# Shaping an antibody against a probable chorismate pyruvate-lyase

The starting design is an antibody Fv whose heavy chain (HC) and light chain (LC) sit against a probable chorismate pyruvate-lyase from Endonucleobacter. All structures and binding effects here are computed predictions, not measurements.

Target: MSFFHHSNLSWQPFRLIREALPADIKDLLLDRGSLTEKLKKKYRDAFTVSVIRHSWAKPSLSEQQFLGNNDSEFSIREVLLICGGRPRVFARSVFPRCSVNGPNEGLLKLGNKPLGEFLFSHINLTRGAIELAKLPASQFNKHLGYQYTDETTWGRRSLLHLNDKPISVCEFFLPEPKQ

Starting design: VH: QVQLQESGPGLVKPSETLSLTCTVSGGSMINRYLLWGWIRQPPGKGLEWIGSINYSGITLYNPSLKSRVTISVDTSKNQFSLKMNSMTAADTAVYYCARVDIGYDPRDPFNEYEYFTYWGQGTLVTVSS VL: QSALTQPPSVSGAPGQRVAISCTGSSANTGDLTFVHWYQQLPRTAPKLLIYGGSKRPSGVPDRFSGSQSGTSASLVITGLQPEDEADYFCQSSYKTTPNTVFGTGTKVTVL

Numbering is sequential along each chain. Binder residues are marked HC or LC; unmarked residues are the target's.

CDR-H1 meets target Pro13 and Glu131, while CDR-H2 covers Gln12 and Leu16. CDR-H3 reaches between the helical residues Phe14 and Leu30 and the strand running from Arg127 to Glu131. CDR-L3 lies along Arg15, Arg18 and Glu19. This design is the first lead.

## Round 1: HC Tyr55→Asn

Problem: What follows from shrinking this CDR-H2 aromatic to an amide?

Solution: The variant is predicted to bind much more weakly and is dropped. It has no reliable pose. The tyrosine only grazes target Gln12, so its contacts do not explain the loss.

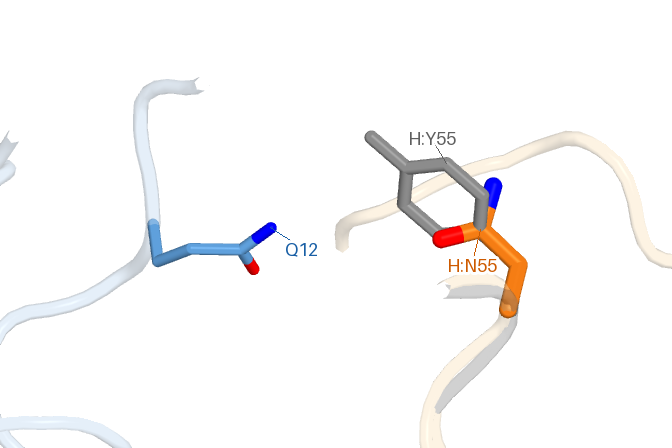
HC Tyr55→Asn, overlaid on the earlier design's pose near target Gln12, with the old side chain gray, the new orange and target residues blue. Throughout, dashed lines are the polar contacts of just the one model drawn; some don't hold up in repeat predictions, and the text doesn't count them.

## Round 2: HC Asn54→His

Problem: How does a polar ring fare at this CDR-H2 position?

Solution: The calculation disfavors it, and the asparagine stays. HC Asn54 hydrogen-bonds to target Gln12 and rests against Leu16. The variant cannot be placed confidently; perhaps histidine fails to reproduce the compact amide's bonding geometry.

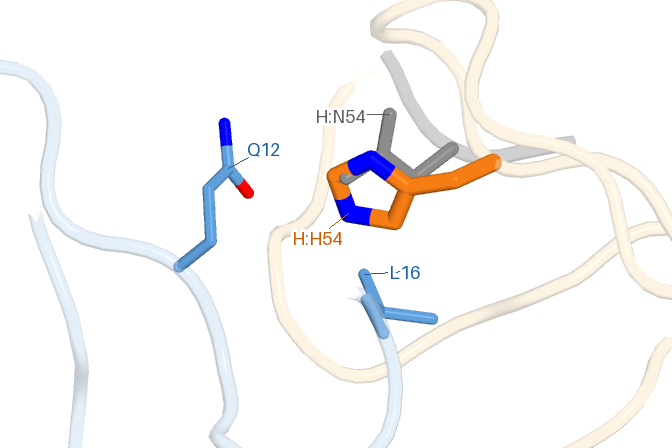
HC Asn54→His beside target Gln12 and Leu16.

## Round 3: HC Arg32→Met

Problem: What does a neutral, flexible side chain do here in CDR-H1?

Solution: Predicted binding is sharply reduced, so the lead stands. The arginine forms a salt bridge with target Glu131, though near the like-charged Arg157. Methionine cannot form that bridge, but with no trustworthy pose, the cause of the loss is uncertain.

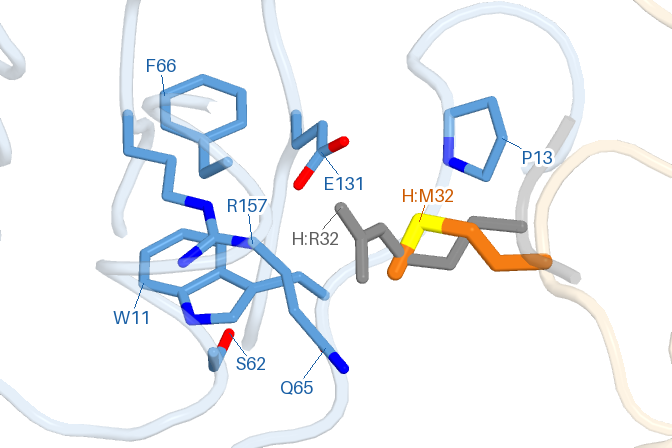
HC Arg32→Met among target Trp11, Pro13, Glu131 and Arg157.

## Round 4: HC Phe110→Tyr

Problem: What comes of adding a hydroxyl to this CDR-H3 ring?

Solution: The variant is predicted to bind more tightly and becomes the current lead. The ring still presses against target Phe14, Leu30, Arg32 and Ile130, losing only Asp31, and adds hydrogen bonds to Arg156 and the Leu29 backbone. This largely greasy pocket appears to have polar partners within a hydroxyl's reach.

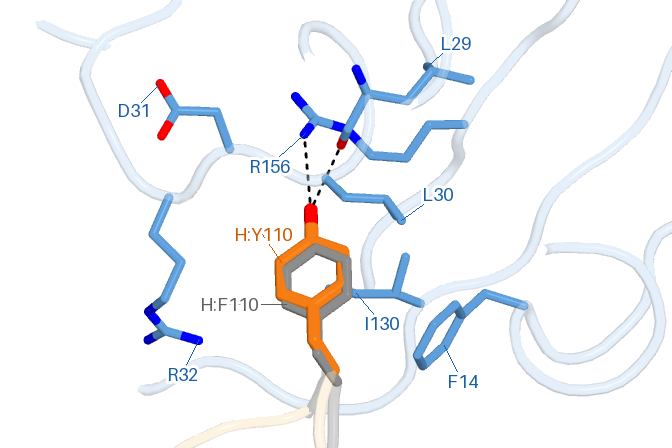
HC Phe110→Tyr with target Phe14, Leu29, Leu30, Ile130 and Arg156.

## Round 5: LC Pro98→Arg

Problem: How does arginine compare with proline in CDR-L3?

Solution: The replacement is expected to hurt badly and is discarded. The proline lies against target Glu19, and its backbone hydrogen-bonds to Arg15. No dependable pose emerges for the variant, which may suffer from a looser loop and a positive charge near Arg15 and Arg18.

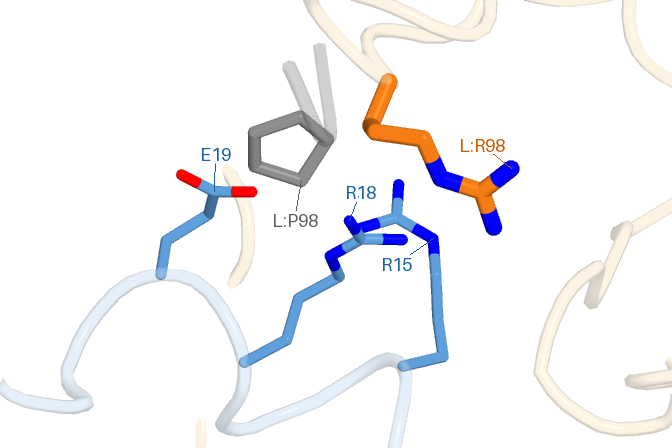
LC Pro98→Arg near target Arg15, Arg18 and Glu19.

## Round 6: HC Glu112→Gln

Problem: What happens when this CDR-H3 acid becomes an amide?

Solution: Predicted binding improves, and the replacement is kept. Both residues nestle against target Phe14 and Arg15, but glutamine extends hydrogen bonding from the backbone of Arg15 to those of Phe14 and Ile130. Its amide can donate to backbone carbonyls, as a carboxylate cannot, which probably explains the gain.

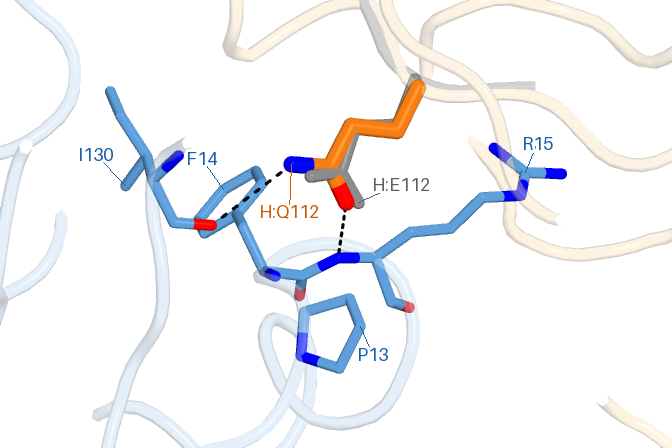
HC Glu112→Gln with target Phe14, Arg15 and Ile130.

## Round 7: HC Tyr33→Trp/HC Ile102→Leu

Problem: What is the effect of a larger CDR-H1 ring with a rebranched CDR-H3 side chain?

Solution: The pair is favored by the calculation and carried forward. Tryptophan preserves the tyrosine's contacts with target Pro13 and Glu131, including the hydrogen bond to Glu131, and also reaches Ala129. HC Leu102 keeps Pro13 but gives up Leu16. The broader ring may help, though neither replacement is tested alone.

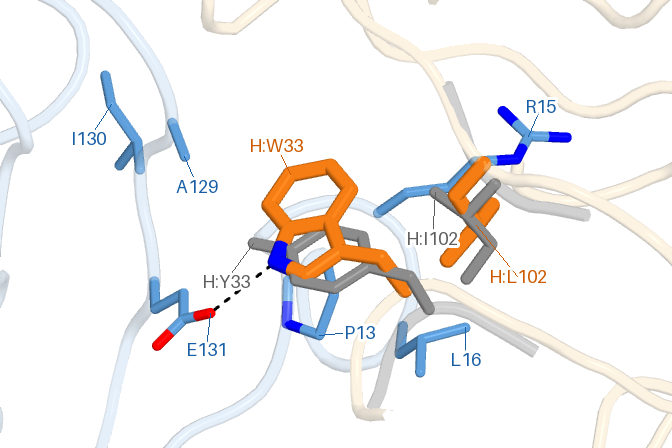
HC Tyr33→Trp/HC Ile102→Leu around target Pro13, Leu16, Ala129 and Glu131.

## Round 8: HC Pro109→Val/HC Tyr113→Phe/LC Thr97→Leu

Problem: How do these hydrophobic replacements in CDR-H3 and CDR-L3 fare?

Solution: Predicted binding is essentially unchanged, and none is adopted. Valine covers target Arg127, Gly128 and Ile130 just as proline does. The other two positions at most brush the target, before or after, so probably have little to bury.

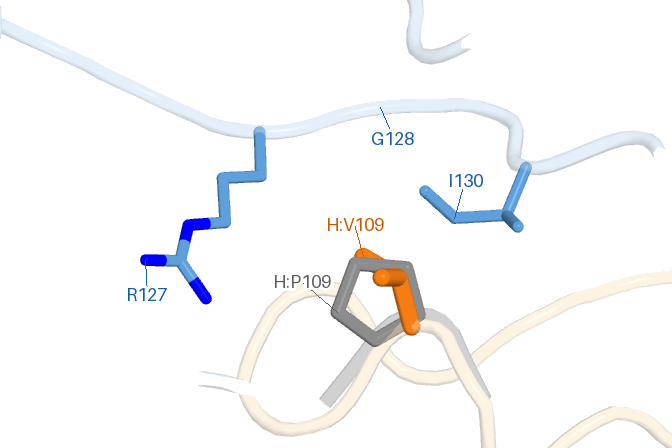
HC Pro109→Val against target Arg127, Gly128 and Ile130.

## Round 9: HC Pro106→Phe/HC Tyr110→Ile/LC Pro98→Leu

Problem: What results from replacing two prolines and a tyrosine across CDR-H3 and CDR-L3?

Solution: This is expected to be a weaker binder and is set aside. HC Ile110 retains target Phe14 and Leu30 but loses Leu29, Ile130 and both hydrogen bonds. LC Leu98 trades its backbone bond to Arg15 and contact with Glu19 for packing against Arg15 and Arg18. HC position 106 only skims Arg127 either way. The lost bonds are plausible causes, but blame cannot be apportioned.

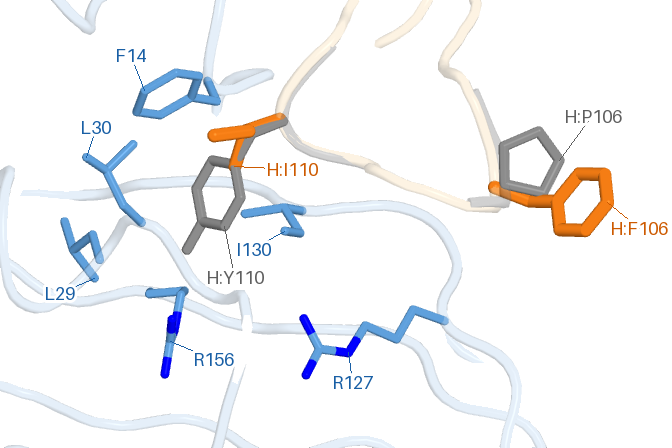
HC Tyr110→Ile/HC Pro106→Phe with target Phe14, Leu30, Arg127 and Arg156.

## Round 10: LC Thr96→Ser

Problem: What does removing a methyl group do here in CDR-L3?

Solution: Predicted binding stays about level, and threonine remains. Both residues make glancing contact with target Arg18, serine also with Glu19, so the methyl seems to contribute little.

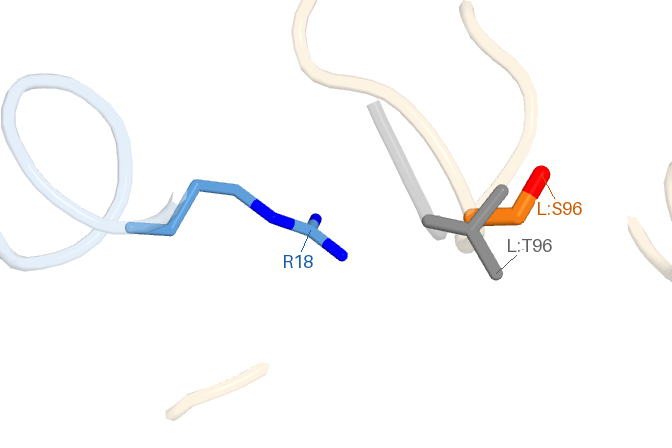
LC Thr96→Ser near target Arg18.

## Round 11: HC Arg32→Ile/LC Thr96→Glu

Problem: What follows from removing a positive charge in CDR-H1 and adding a negative one in CDR-L3?

Solution: The calculation shows no clear preference, so the current lead holds. Isoleucine gives up the Glu131 salt bridge, avoids the like charge of Arg157, and fits against target Trp11, Gln12, Pro13 and Glu131. LC Glu96 merely brushes Arg18. The bridge thus seems replaceable in this combination, perhaps by packing; why methionine fared so differently in an earlier lead is unclear.

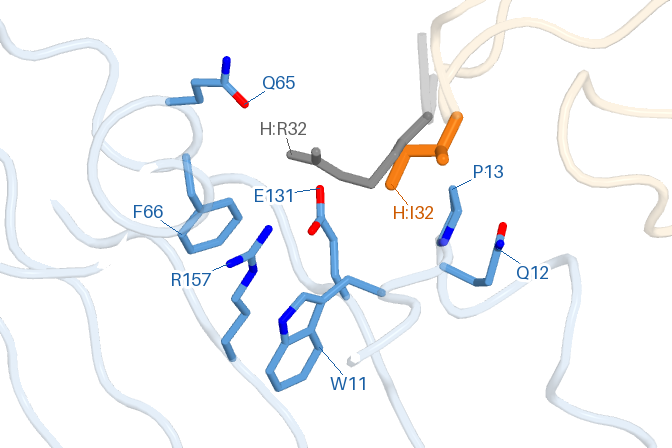
HC Arg32→Ile among target Trp11, Gln12, Pro13, Glu131 and Arg157.

## Round 12: HC Tyr110→His

Problem: How does a smaller polar ring compare at this CDR-H3 position?

Solution: It is predicted to bind more weakly, and tyrosine stays. Histidine contacts target Phe14, Leu30, Arg32 and Ile130 and bonds to the Leu30 backbone, but loses the bonds to Leu29 and Arg156. It is probably too short to reach them.

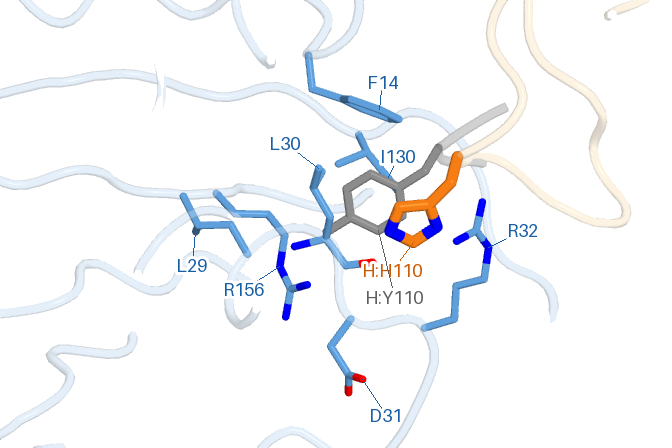
HC Tyr110→His with target Phe14, Leu29, Leu30, Ile130 and Arg156.

## Round 13: HC Leu102→Ile/HC Tyr104→Glu/HC Tyr110→Arg

Problem: What happens when two CDR-H3 tyrosines become charged and the leucine reverts?

Solution: The set is strongly disfavored by the calculation and dropped. HC Glu104 loses the tyrosine's packing on target Gly128 and Ala129 and its bond to the Ala129 backbone. HC Arg110 gains a salt bridge with Asp27 but forfeits Ile130 and the bonds to Leu29 and Arg156. HC Ile102 still meets Pro13. The new bridge apparently cannot offset the combined losses.

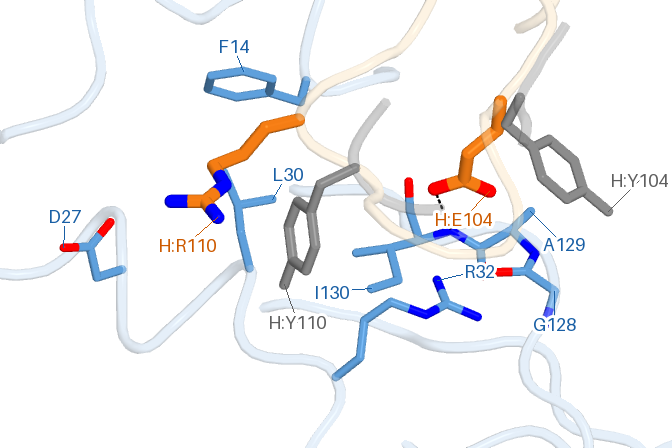
HC Tyr110→Arg/HC Tyr104→Glu with target Asp27, Leu30, Gly128 and Ala129.

## Round 14: HC Trp33→Phe

Problem: What does a smaller, nonpolar ring do in CDR-H1?

Solution: Predicted binding is reduced, so tryptophan is retained. Phenylalanine leaves target Pro13, Ala129 and Glu131 for Phe66. Unlike tyrosine and tryptophan, it has no side-chain donor for Glu131, suggesting that this hydrogen bond holds the ring in place.

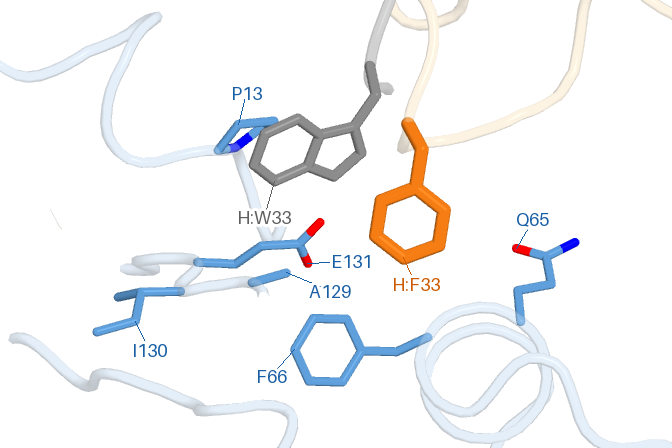
HC Trp33→Phe with target Pro13, Phe66, Ala129 and Glu131.

## Round 15: HC Asn54→Ile

Problem: How does a branched hydrocarbon fare in place of this CDR-H2 amide?

Solution: The variant is expected to be a far weaker binder and is not kept. Isoleucine still touches target Leu16, but the hydrogen bond to Gln12 disappears, as does the one from HC Ser56. Together with the histidine result, this suggests the site needs both small size and polarity.

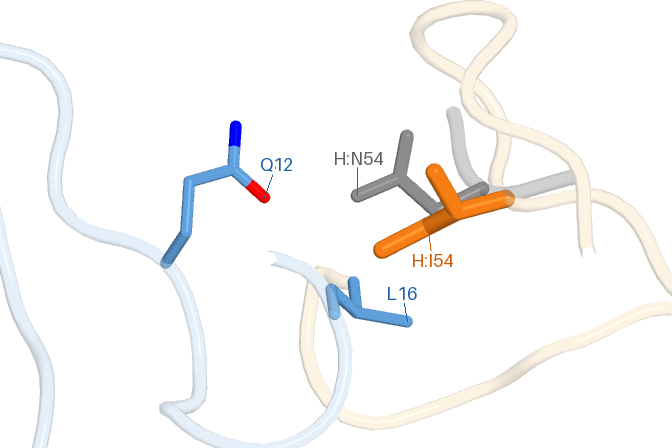
HC Asn54→Ile beside target Gln12 and Leu16.

## Round 16: HC Tyr104→Arg

Problem: What is the effect of exchanging this CDR-H3 ring for a long cation?

Solution: It is expected to hurt greatly, leaving the lead unchanged. Arginine still lies over target Gly128 and Ala129 but loses the bond to the Ala129 backbone, and LC Pro98 loses its bond to Arg15. A flat ring probably suits these small strand residues better than a flexible, charged chain.

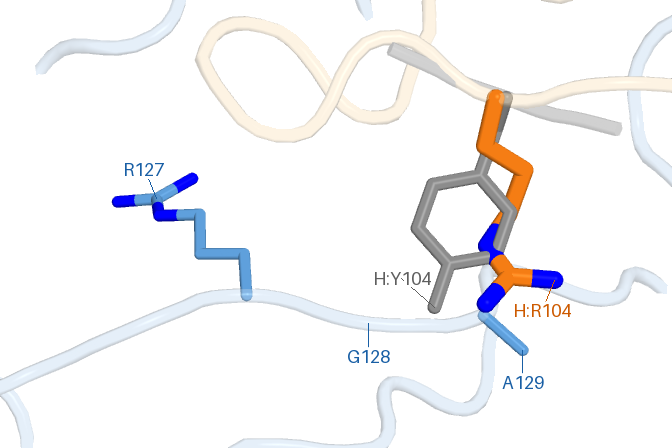
HC Tyr104→Arg over target Arg127, Gly128 and Ala129.

## Round 17: HC Asp101→Asn/LC Tyr94→Phe/LC Thr100→Val

Problem: What comes of removing a CDR-H3 charge and two CDR-L3 hydroxyls?

Solution: The variant is predicted to bind more tightly and becomes the current lead. HC position 101 has no lasting target contact in either form, and LC position 100 only grazes Arg15. LC Phe94 and LC Asn99 gain backbone hydrogen bonds to Arg15, while LC Ser93 and LC Lys95 lose bonds to Arg15 and Arg18, respectively. CDR-H2 also gains packing on Arg15 and Leu16. The loops may settle differently, but no single replacement can be credited.

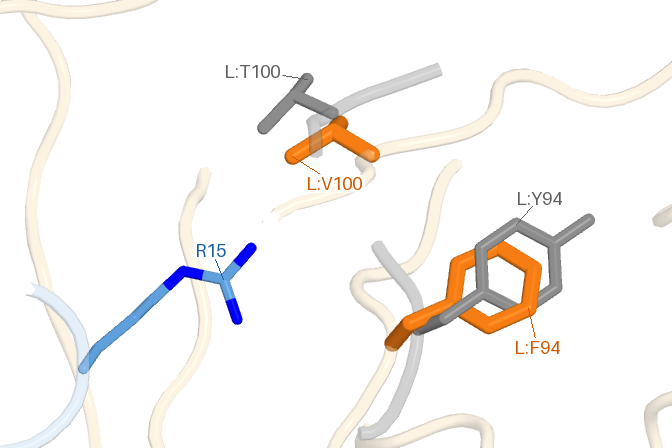
LC Tyr94→Phe/LC Thr100→Val near target Arg15.

## The resulting design

The best design carries the replacements from rounds 4, 6, 7 and 17. It has a confidently modelled interface and is predicted to bind much more tightly than the start.

Final design: VH: QVQLQESGPGLVKPSETLSLTCTVSGGSMINRWLLWGWIRQPPGKGLEWIGSINYSGITLYNPSLKSRVTISVDTSKNQFSLKMNSMTAADTAVYYCARVNLGYDPRDPYNQYEYFTYWGQGTLVTVSS VL: QSALTQPPSVSGAPGQRVAISCTGSSANTGDLTFVHWYQQLPRTAPKLLIYGGSKRPSGVPDRFSGSQSGTSASLVITGLQPEDEADYFCQSSFKTTPNVVFGTGTKVTVL

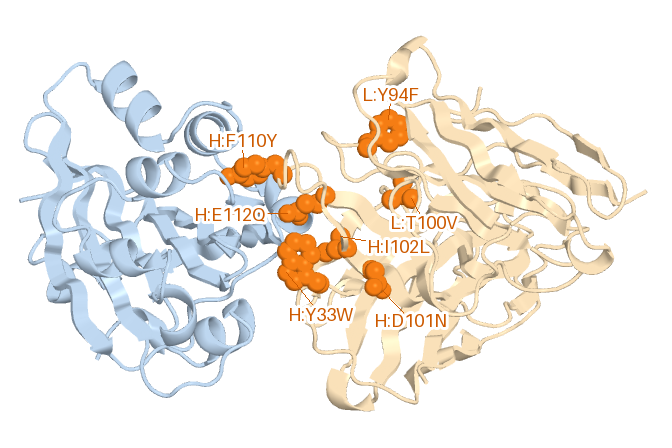
The final complex, with the target pale blue, the binder pale orange and side chains differing from the start as orange spheres.

## What this target wants

The predictions favor aromatic rings that also hydrogen-bond: HC Tyr110 among target Phe14, Leu30 and Ile130, reaching Arg156, and HC Trp33 between Pro13 and Glu131. They also favor HC Tyr104 over Gly128 and Ala129, the compact amide of HC Asn54 at Gln12, and neutral HC Gln112 against the target backbone. Target Arg15 is held by the HC Glu114 salt bridge, which is never varied, and by the CDR-L3 backbone, where LC Pro98 is best retained.

The calculations argue against charge at HC 104, shorter side chains at HC 110, a ring without a donor at HC 33, histidine or isoleucine at HC 54, methionine at HC 32 and arginine at LC 98. Light contact is no guarantee of freedom: LC 96 tolerates replacement, yet trading HC Tyr55 for asparagine carries a large predicted cost.